# Fitting a minibinder to a YbaK domain

How can a small helical protein cover exposed hydrophobic side chains while also satisfying the charges and backbone groups among them? This site on a YbaK/aminoacyl-tRNA synthetase-associated domain-containing protein poses that problem for a 76-residue minibinder. All structures and binding outcomes here come from computed models of the complex, not from measurements.

Target sequence: MTNEDMIYQLLDELGIAYDCLEHEPIFSVIEAAEKGIVLPGQQVKNLFLKNKKGRQFYLVILRDEKTADIRRLAEVLGEKRLSFANSSDLERLLQVQPGAVTPFGLLFDREHRVQLIVDEDVDASQTVGFHPFVNHRTLNIAYTDFLRFLEKAEHPARRIRC

Starting binder: LEELYREADRLYDEEMAAYDEVQRLPLKNLSMAQNGQKLTKGDIQEAKTAFENFLDATDAYQDIVEEVEAVEAALN

Modelled complex:
Amino acid sequence: MTNEDMIYQLLDELGIAYDCLEHEPIFSVIEAAEKGIVLPGQQVKNLFLKNKKGRQFYLVILRDEKTADIRRLAEVLGEKRLSFANSSDLERLLQVQPGAVTPFGLLFDREHRVQLIVDEDVDASQTVGFHPFVNHRTLNIAYTDFLRFLEKAEHPARRIRC
Amino acid sequence: LEELYREADRLYDEEMAAYDEVQRLPLKNLSMAQNGQKLTKGDIQEAKTAFENFLDATDAYQDIVEEVEAVEAALN
Repeated sequence: MTNEDMIYQLLDELGIAYDCLEHEPIFSVIEAAEKGIVLPGQQVKNLFLKNKKGRQFYLVILRDEKTADIRRLAEVLGEKRLSFANSSDLERLLQVQPGAVTPFGLLFDREHRVQLIVDEDVDASQTVGFHPFVNHRTLNIAYTDFLRFLEKAEHPARRIRC
Repeated sequence: LEELYREADRLYDEEMAAYDEVQRLPLKNLSMAQNGQKLTKGDIQEAKTAFENFLDATDAYQDIVEEVEAVEAALN
């Protein structure tokens, strides 16, 4: 069973409704317009960061149009420096490839090396879209259902202004 | 060892700059389209290139960090 199949099964078991969108690996408003797809009003992206020693990791979810202030995040988190996790880190900790980073990978972080951070500007009354371990699909789920997933994954979200 | 620290700082700065380039085009930003800003197919290709450059930069920085750690361990 693939990780993609596993996440569909888990969401079904939790009773979480999702809308699956199939798209090119780099998805844009151009493709949505060409296909007649109406995008949800909130789009998010994922940053996977690590501290200088490479022992603490942070998965940061923020709106697609924002730019995270990495230096300020380091200060707020009590870290001297934050850098981006590389392909090896992503595969080892979240079982994802670089173009498919997803909080669904938190299911594999059994040692809790990863803290989940959700930017305060992410609107809890809307949906959030995440890859199901492949870069050509996006699952849109209600934010409150995302929180139910996080409870199952034992990775509660920390709300920080990014 | 000091030369390695300087190289690490340079590669870190390159990683951050590569990331800034990835962020320049928020490809799914509906507010951008509503405000009269345009996104083109050329912009999609630029985004692909920026992402590839960013991935290269993350590997380069990790490589120098590992080299620094190996040299530090050998000196202790």

Each mutant is made from the template, the best design so far. Mutations always refer to the binder.

## The central loop and its surroundings

Q: Binder Tyr12 lies against target Arg81, Leu82 and Ser83 and hydrogen-bonds to the Leu82 backbone, while binder Phe51 touches target Pro98 and Gly99. What does Y12E/F51L do?

A: Predicted binding is far weaker, and the template stays. The models give no reliable placement for this mutant, so contacts cannot explain the loss.

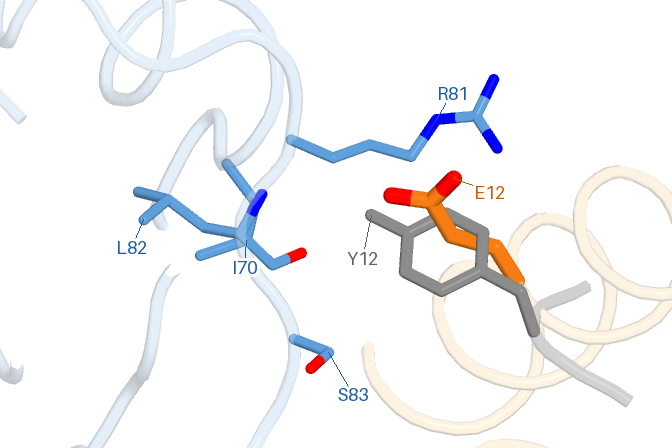
Y12E near target Arg81, Leu82 and Ser83, with the old side chain gray, the new one orange and target residues blue. Throughout, dashed lines are the polar contacts of just the one model drawn; the text follows the consensus of the predictions, so the two can differ.

Q: Binder Pro26, in helix 1, rests on target Asp64 and Glu65. How does P26F fare?

A: It is predicted to stabilize the complex and becomes the template. Phe26 meets target Ile30 and Asp64, and binder Leu30 gains contact with target Val29 and Ile30. The ring probably adds hydrophobic coverage, and removing proline may relax the helix.

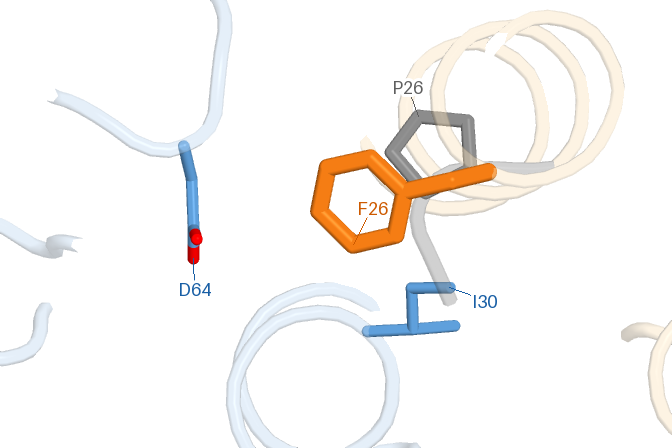
P26F near target Ile30 and Asp64, with the old binder laid onto the new pose.

Q: Binder Tyr12 now touches target Arg81 and Ser83 and bonds to the Leu82 backbone. What follows from Y12E alone?

A: Predicted affinity is much lower. Glu12 forms a salt bridge with target Arg81, but the backbone bond disappears, as does binder Tyr61's hydrogen bond to that arginine. A charge pair apparently cannot replace the ring and its hydroxyl.

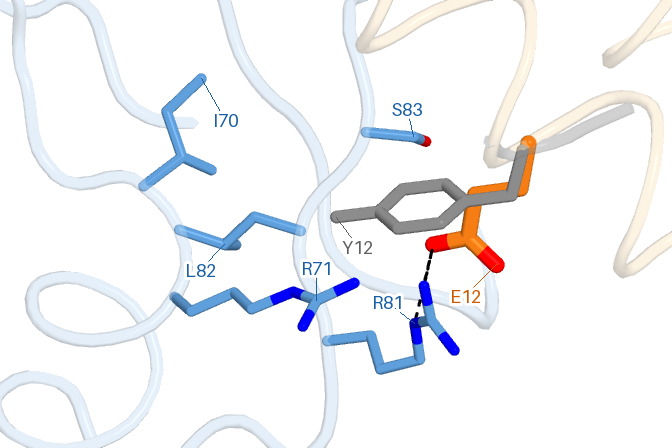
Y12E near target Arg71, Arg81, Leu82 and Ser83.

Q: Binder Glu15 touches target Phe84 and bonds to its backbone, while binder Ala8 and Val65 graze target Arg81 and Lys52, respectively. What about A8T/E15L/V65A?

A: This mutant is predicted to bind more weakly. Thr8 remains marginal and Ala65 loses contact. Leu15 still touches target Phe84 but cannot make the hydrogen bond, a plausible cost that is not isolated here.

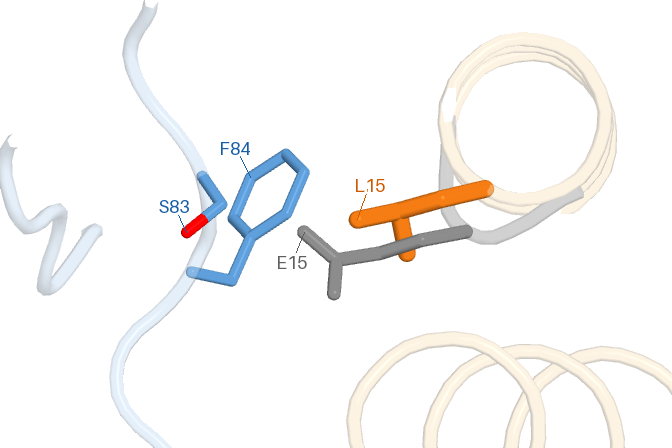
E15L beside target Ser83 and Phe84.

## The face of helix 2

Q: Binder Ala8 grazes target Arg81, binder Phe54 rests on target Phe84, and binder Asp59 hydrogen-bonds to target Asn86. What does A8V/F54Y/D59N do?

A: It is predicted to destabilize the complex greatly. Tyr54 stays on target Phe84, Val8 and Asn59 make no lasting contact, and binder Tyr61 loses its bond to target Arg81. The added hydroxyl may fit poorly, but any of the three mutations could contribute.

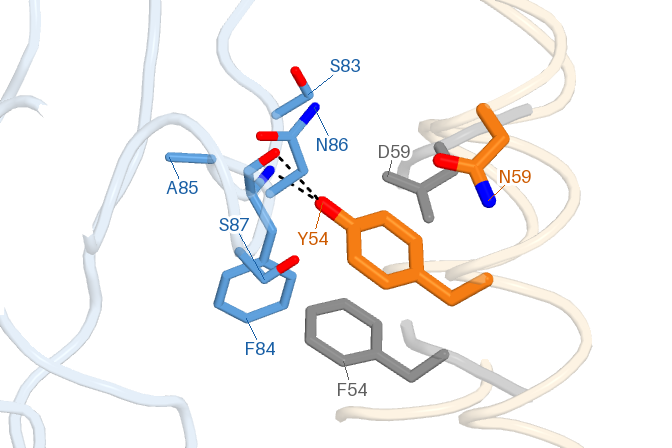
F54Y and D59N near target Phe84 and Asn86.

Q: Binder Leu30 touches target Val29 and Ile30, binder Phe51 touches target Pro98, and binder Gln62 bonds to target Lys50 while touching Asn86. How does L30K/F51Y/Q62D compare?

A: Predicted binding is stronger, and all three mutations enter the template. Lys30 forms a salt bridge with target Asp64, and Tyr51 bonds to the target's Gly99 backbone. Asp62 pairs with target Lys50 and bonds to Asn86. Together these polar links seem to outweigh the like charge of nearby target Asp89.

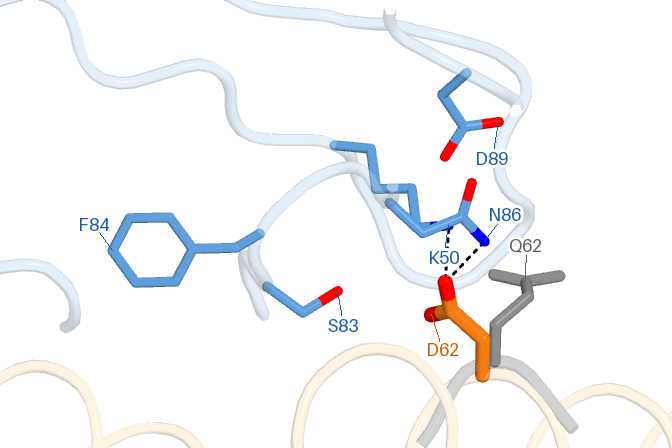
Q62D among target Lys50, Asn86 and Asp89.

## The acidic edge and the hydrophobic patch

Q: Binder Phe26 contacts target Ile30 and Asp64, and binder Leu27 contacts target Glu65. What comes of F26Y/L27M?

A: Predicted affinity is about the same, so the template stays. Both residues keep their partners, and Tyr26 adds a hydrogen bond to target Asp64 that may merely replace one with water.

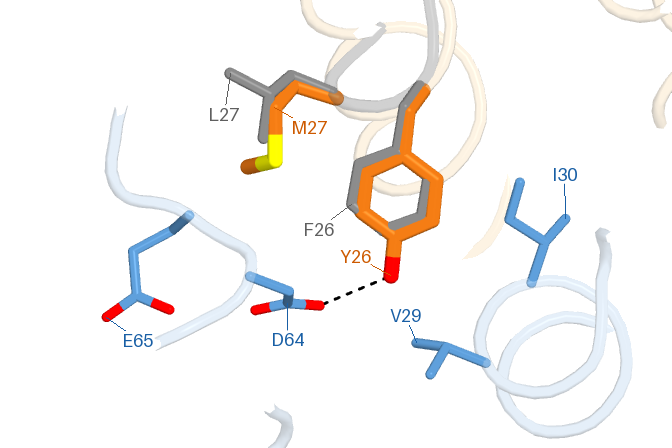
F26Y and L27M near target Ile30, Asp64 and Glu65.

Q: Binder Tyr19 sits against target Leu47 and Phe84, and binder Asp59 now only brushes target Asn86. What does Y19M/D59S do?

A: Predicted binding hardly changes, and neither mutation is kept. Met19 retains only target Phe84, and Ser59 has no stable partner. A flexible hydrophobic chain seems an adequate substitute for this tyrosine.

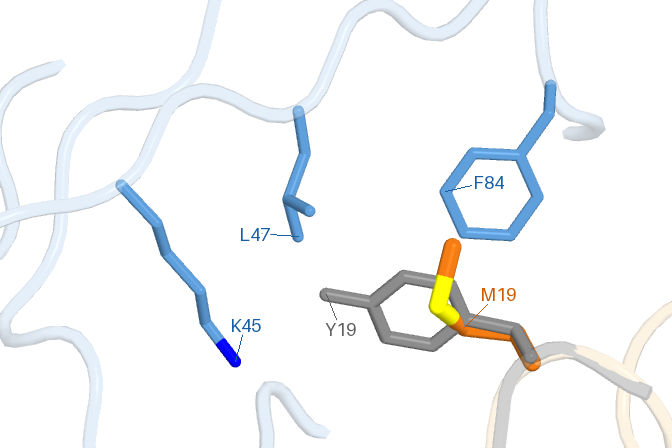
Y19M near target Lys45, Leu47 and Phe84.

Q: Binder Phe26 touches target Ile30 and Asp64, binder Ala33 also touches that isoleucine, and binder Tyr61 bonds to target Arg81 while touching Ser83. How does F26L/A33I/Y61F fare?

A: It is predicted to bind far more weakly. Leu26 keeps only target Ile30, and Ile33 shifts onto target Ala33. Phe61 touches target Arg81 without a hydrogen bond, and binder Asp9 loses its salt bridge there. Leaving that arginine with fewer polar partners may be costly, though the mutations are not separated.

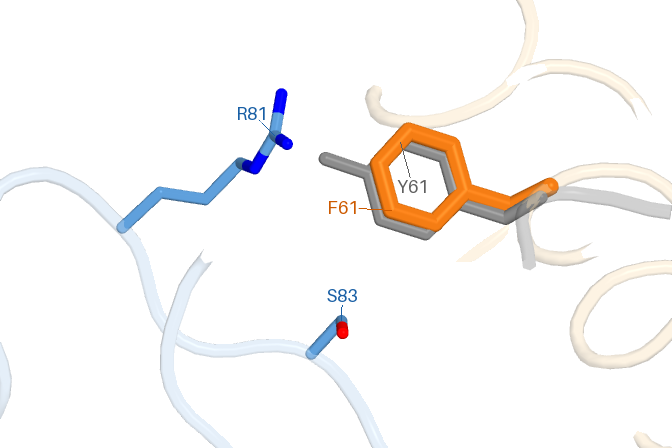
Y61F beside target Arg81 and Ser83.

Q: Binder Phe54 lies against target Phe84. What is the effect of F54M?

A: The complex is predicted to be about as stable, and the template stays. Met54 keeps the contact, suggesting that hydrophobic bulk suffices without a ring.

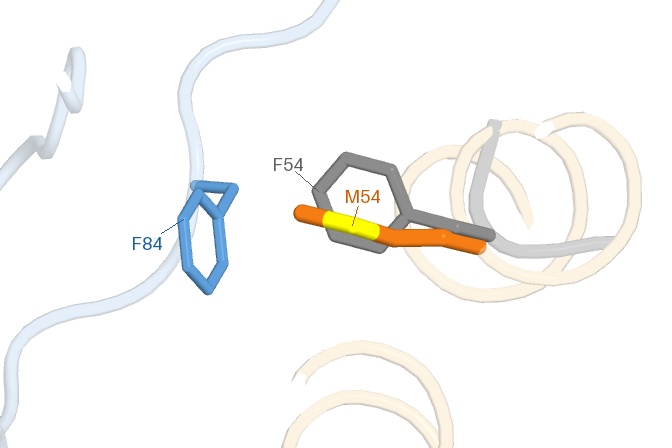
F54M beside target Phe84.

Q: Binder Glu15 touches target Phe84 and bonds to its backbone, and binder Ala47 touches target Phe27. What about E15R/A47P?

A: Predicted affinity is far lower. No dependable arrangement emerges, leaving no contacts to interpret. Arginine cannot accept a hydrogen bond as glutamate does, and proline may disrupt helix 2.

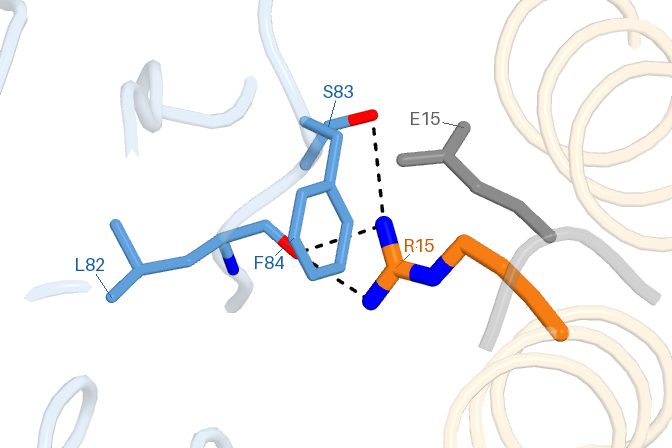
E15R near target Leu82, Ser83 and Phe84.

Q: Binder Tyr19 contacts target Leu47 and Phe84, and binder Thr58 meets the same phenylalanine. What does Y19F/T58I do?

A: The mutant is predicted to bind more tightly and becomes the template. Phe19 additionally reaches target Ala68 and Ile70, Ile58 spans target Phe84 and Asn86, and binder Gln23 moves a hydrogen bond from the target backbone at Asp64 to Ala68. Shedding two hydroxyls probably suits this nonpolar patch, though neither mutation can be credited alone.

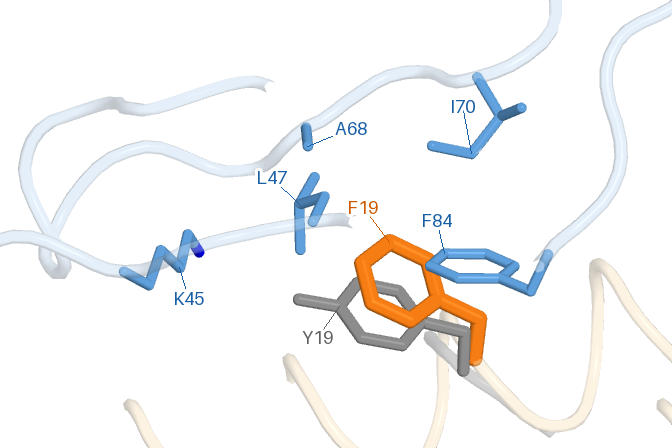
Y19F among target Leu47, Ala68, Ile70 and Phe84.

## The polar rim

Q: Binder Asp59 just brushes target Asn86. What follows from D59N alone?

A: Predicted binding is essentially unchanged, and the template stays. Asn59 is equally peripheral. This points toward A8V or F54Y in the earlier A8V/F54Y/D59N mutant, although the template has since changed.

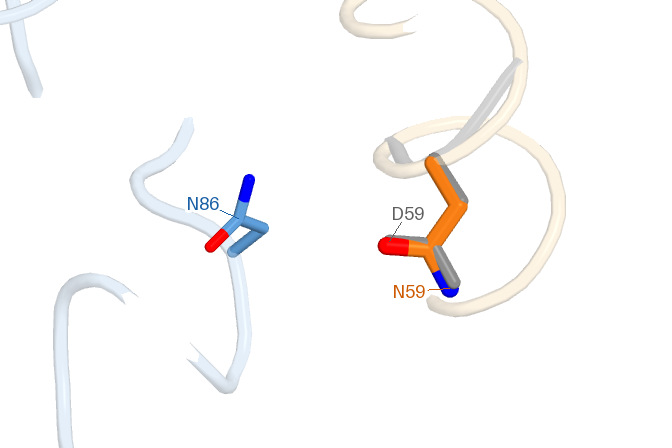
D59N beside target Asn86.

Q: Binder Tyr12 now touches target Arg71, Arg81, Leu82 and Ser83 and retains its backbone bond, while binder Ala47 touches target Phe27. How does Y12K/A47K fare?

A: The pair is predicted to destabilize the complex. Lys47 adds contact with target Ile30. Lys12 keeps the backbone bond but covers less surface, and binder Asp13 and Tyr61 lose their links to target Arg71 and Arg81, respectively. The missing ring and a positive charge near two arginines may both contribute.

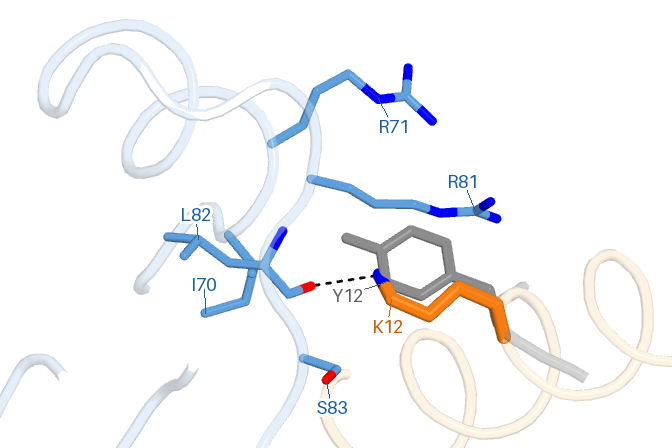
Y12K near target Arg71, Arg81 and Leu82.

Q: Binder Tyr12 has those same contacts, binder Lys30 touches target Val29 and pairs with Asp64, and binder Gln34 has no regular partner. What does Y12E/K30F/Q34M do?

A: Predicted affinity is lower. Glu12 contacts only target Arg81, forming a salt bridge, and binder Tyr61 again loses its bond there. Phe30 trades the Asp64 salt bridge for contact with target Ile30, while Met34 grazes target Ala33. Given its earlier solo result, Y12E probably contributes.

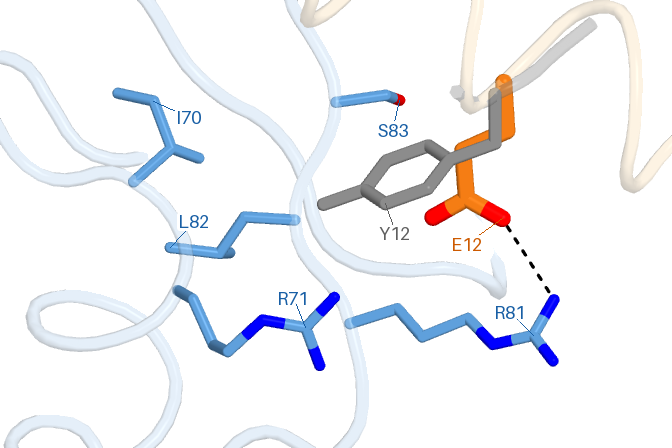
Y12E near target Ile70, Arg71, Arg81 and Leu82.

Q: Binder Asp9 forms a salt bridge with target Arg81, and binder Leu27 rests on target Glu65. What comes of D9E/L27P?

A: Predicted binding is weaker. Glu9 preserves the salt bridge, but Pro27 only skims target Asp64, which binder Phe26 no longer contacts. Proline may distort this part of helix 1, though its effect is not isolated.

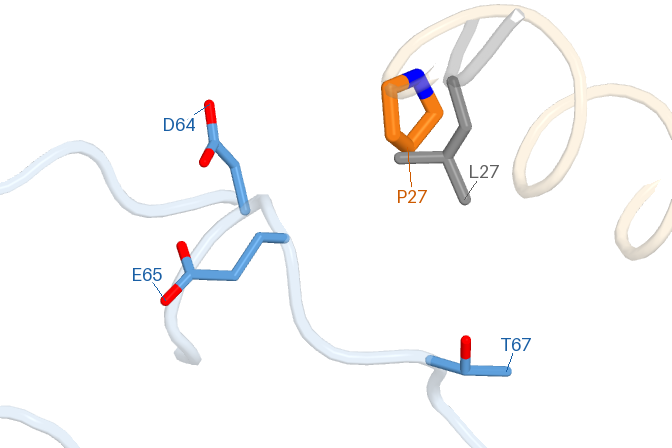
L27P near target Asp64, Glu65 and Thr67.

## The whole interface

The best design carries Y19F/P26F/L30K/F51Y/T58I/Q62D. Its interface is modelled with confidence, and it is predicted to bind far more tightly than the starting binder.

Final binder: LEELYREADRLYDEEMAAFDEVQRLFLKNKSMAQNGQKLTKGDIQEAKTAYENFLDAIDAYDDIVEEVEAVEAALN

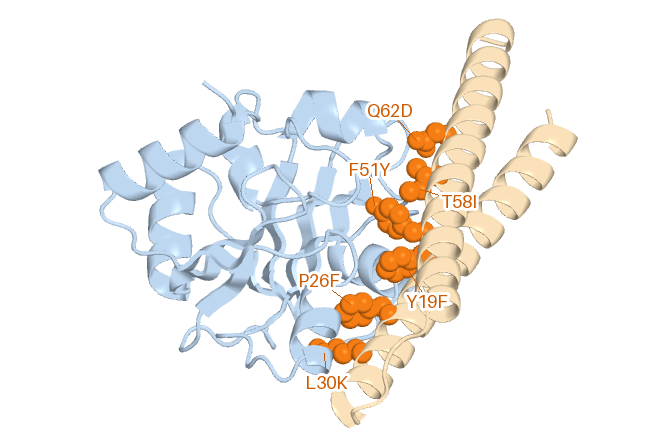
The final complex, with the target pale blue, the binder pale orange and side chains that differ from the start as orange spheres.

The predictions favor hydrophobic binder residues around target Phe84: Met16, Phe19, Phe54 and Ile58, with methionine tolerated at 54. They also favor an aromatic ring at binder position 26. Binder Tyr12 supplies both broad packing and a hydrogen bond to the target's Leu82 backbone, while binder Glu15, Gln23 and Tyr51 bond to the target backbone at Phe84, Ala68 and Gly99.

Around this center, the models favor complementary charges: binder Asp9, Asp13 and Asp62 opposite target Arg81, Arg71 and Lys50, and binder Lys30 opposite target Asp64. Binder Tyr61's hydrogen bond to target Arg81 appears worth preserving, since its loss repeatedly accompanies weaker predicted binding. Binder position 59 seems to matter little.

The clearest thing to avoid is trading binder Tyr12 for a charged residue. Replacing binder Glu15 or putting proline into the helices also looks unfavorable in the predictions, though those changes appear only alongside other mutations.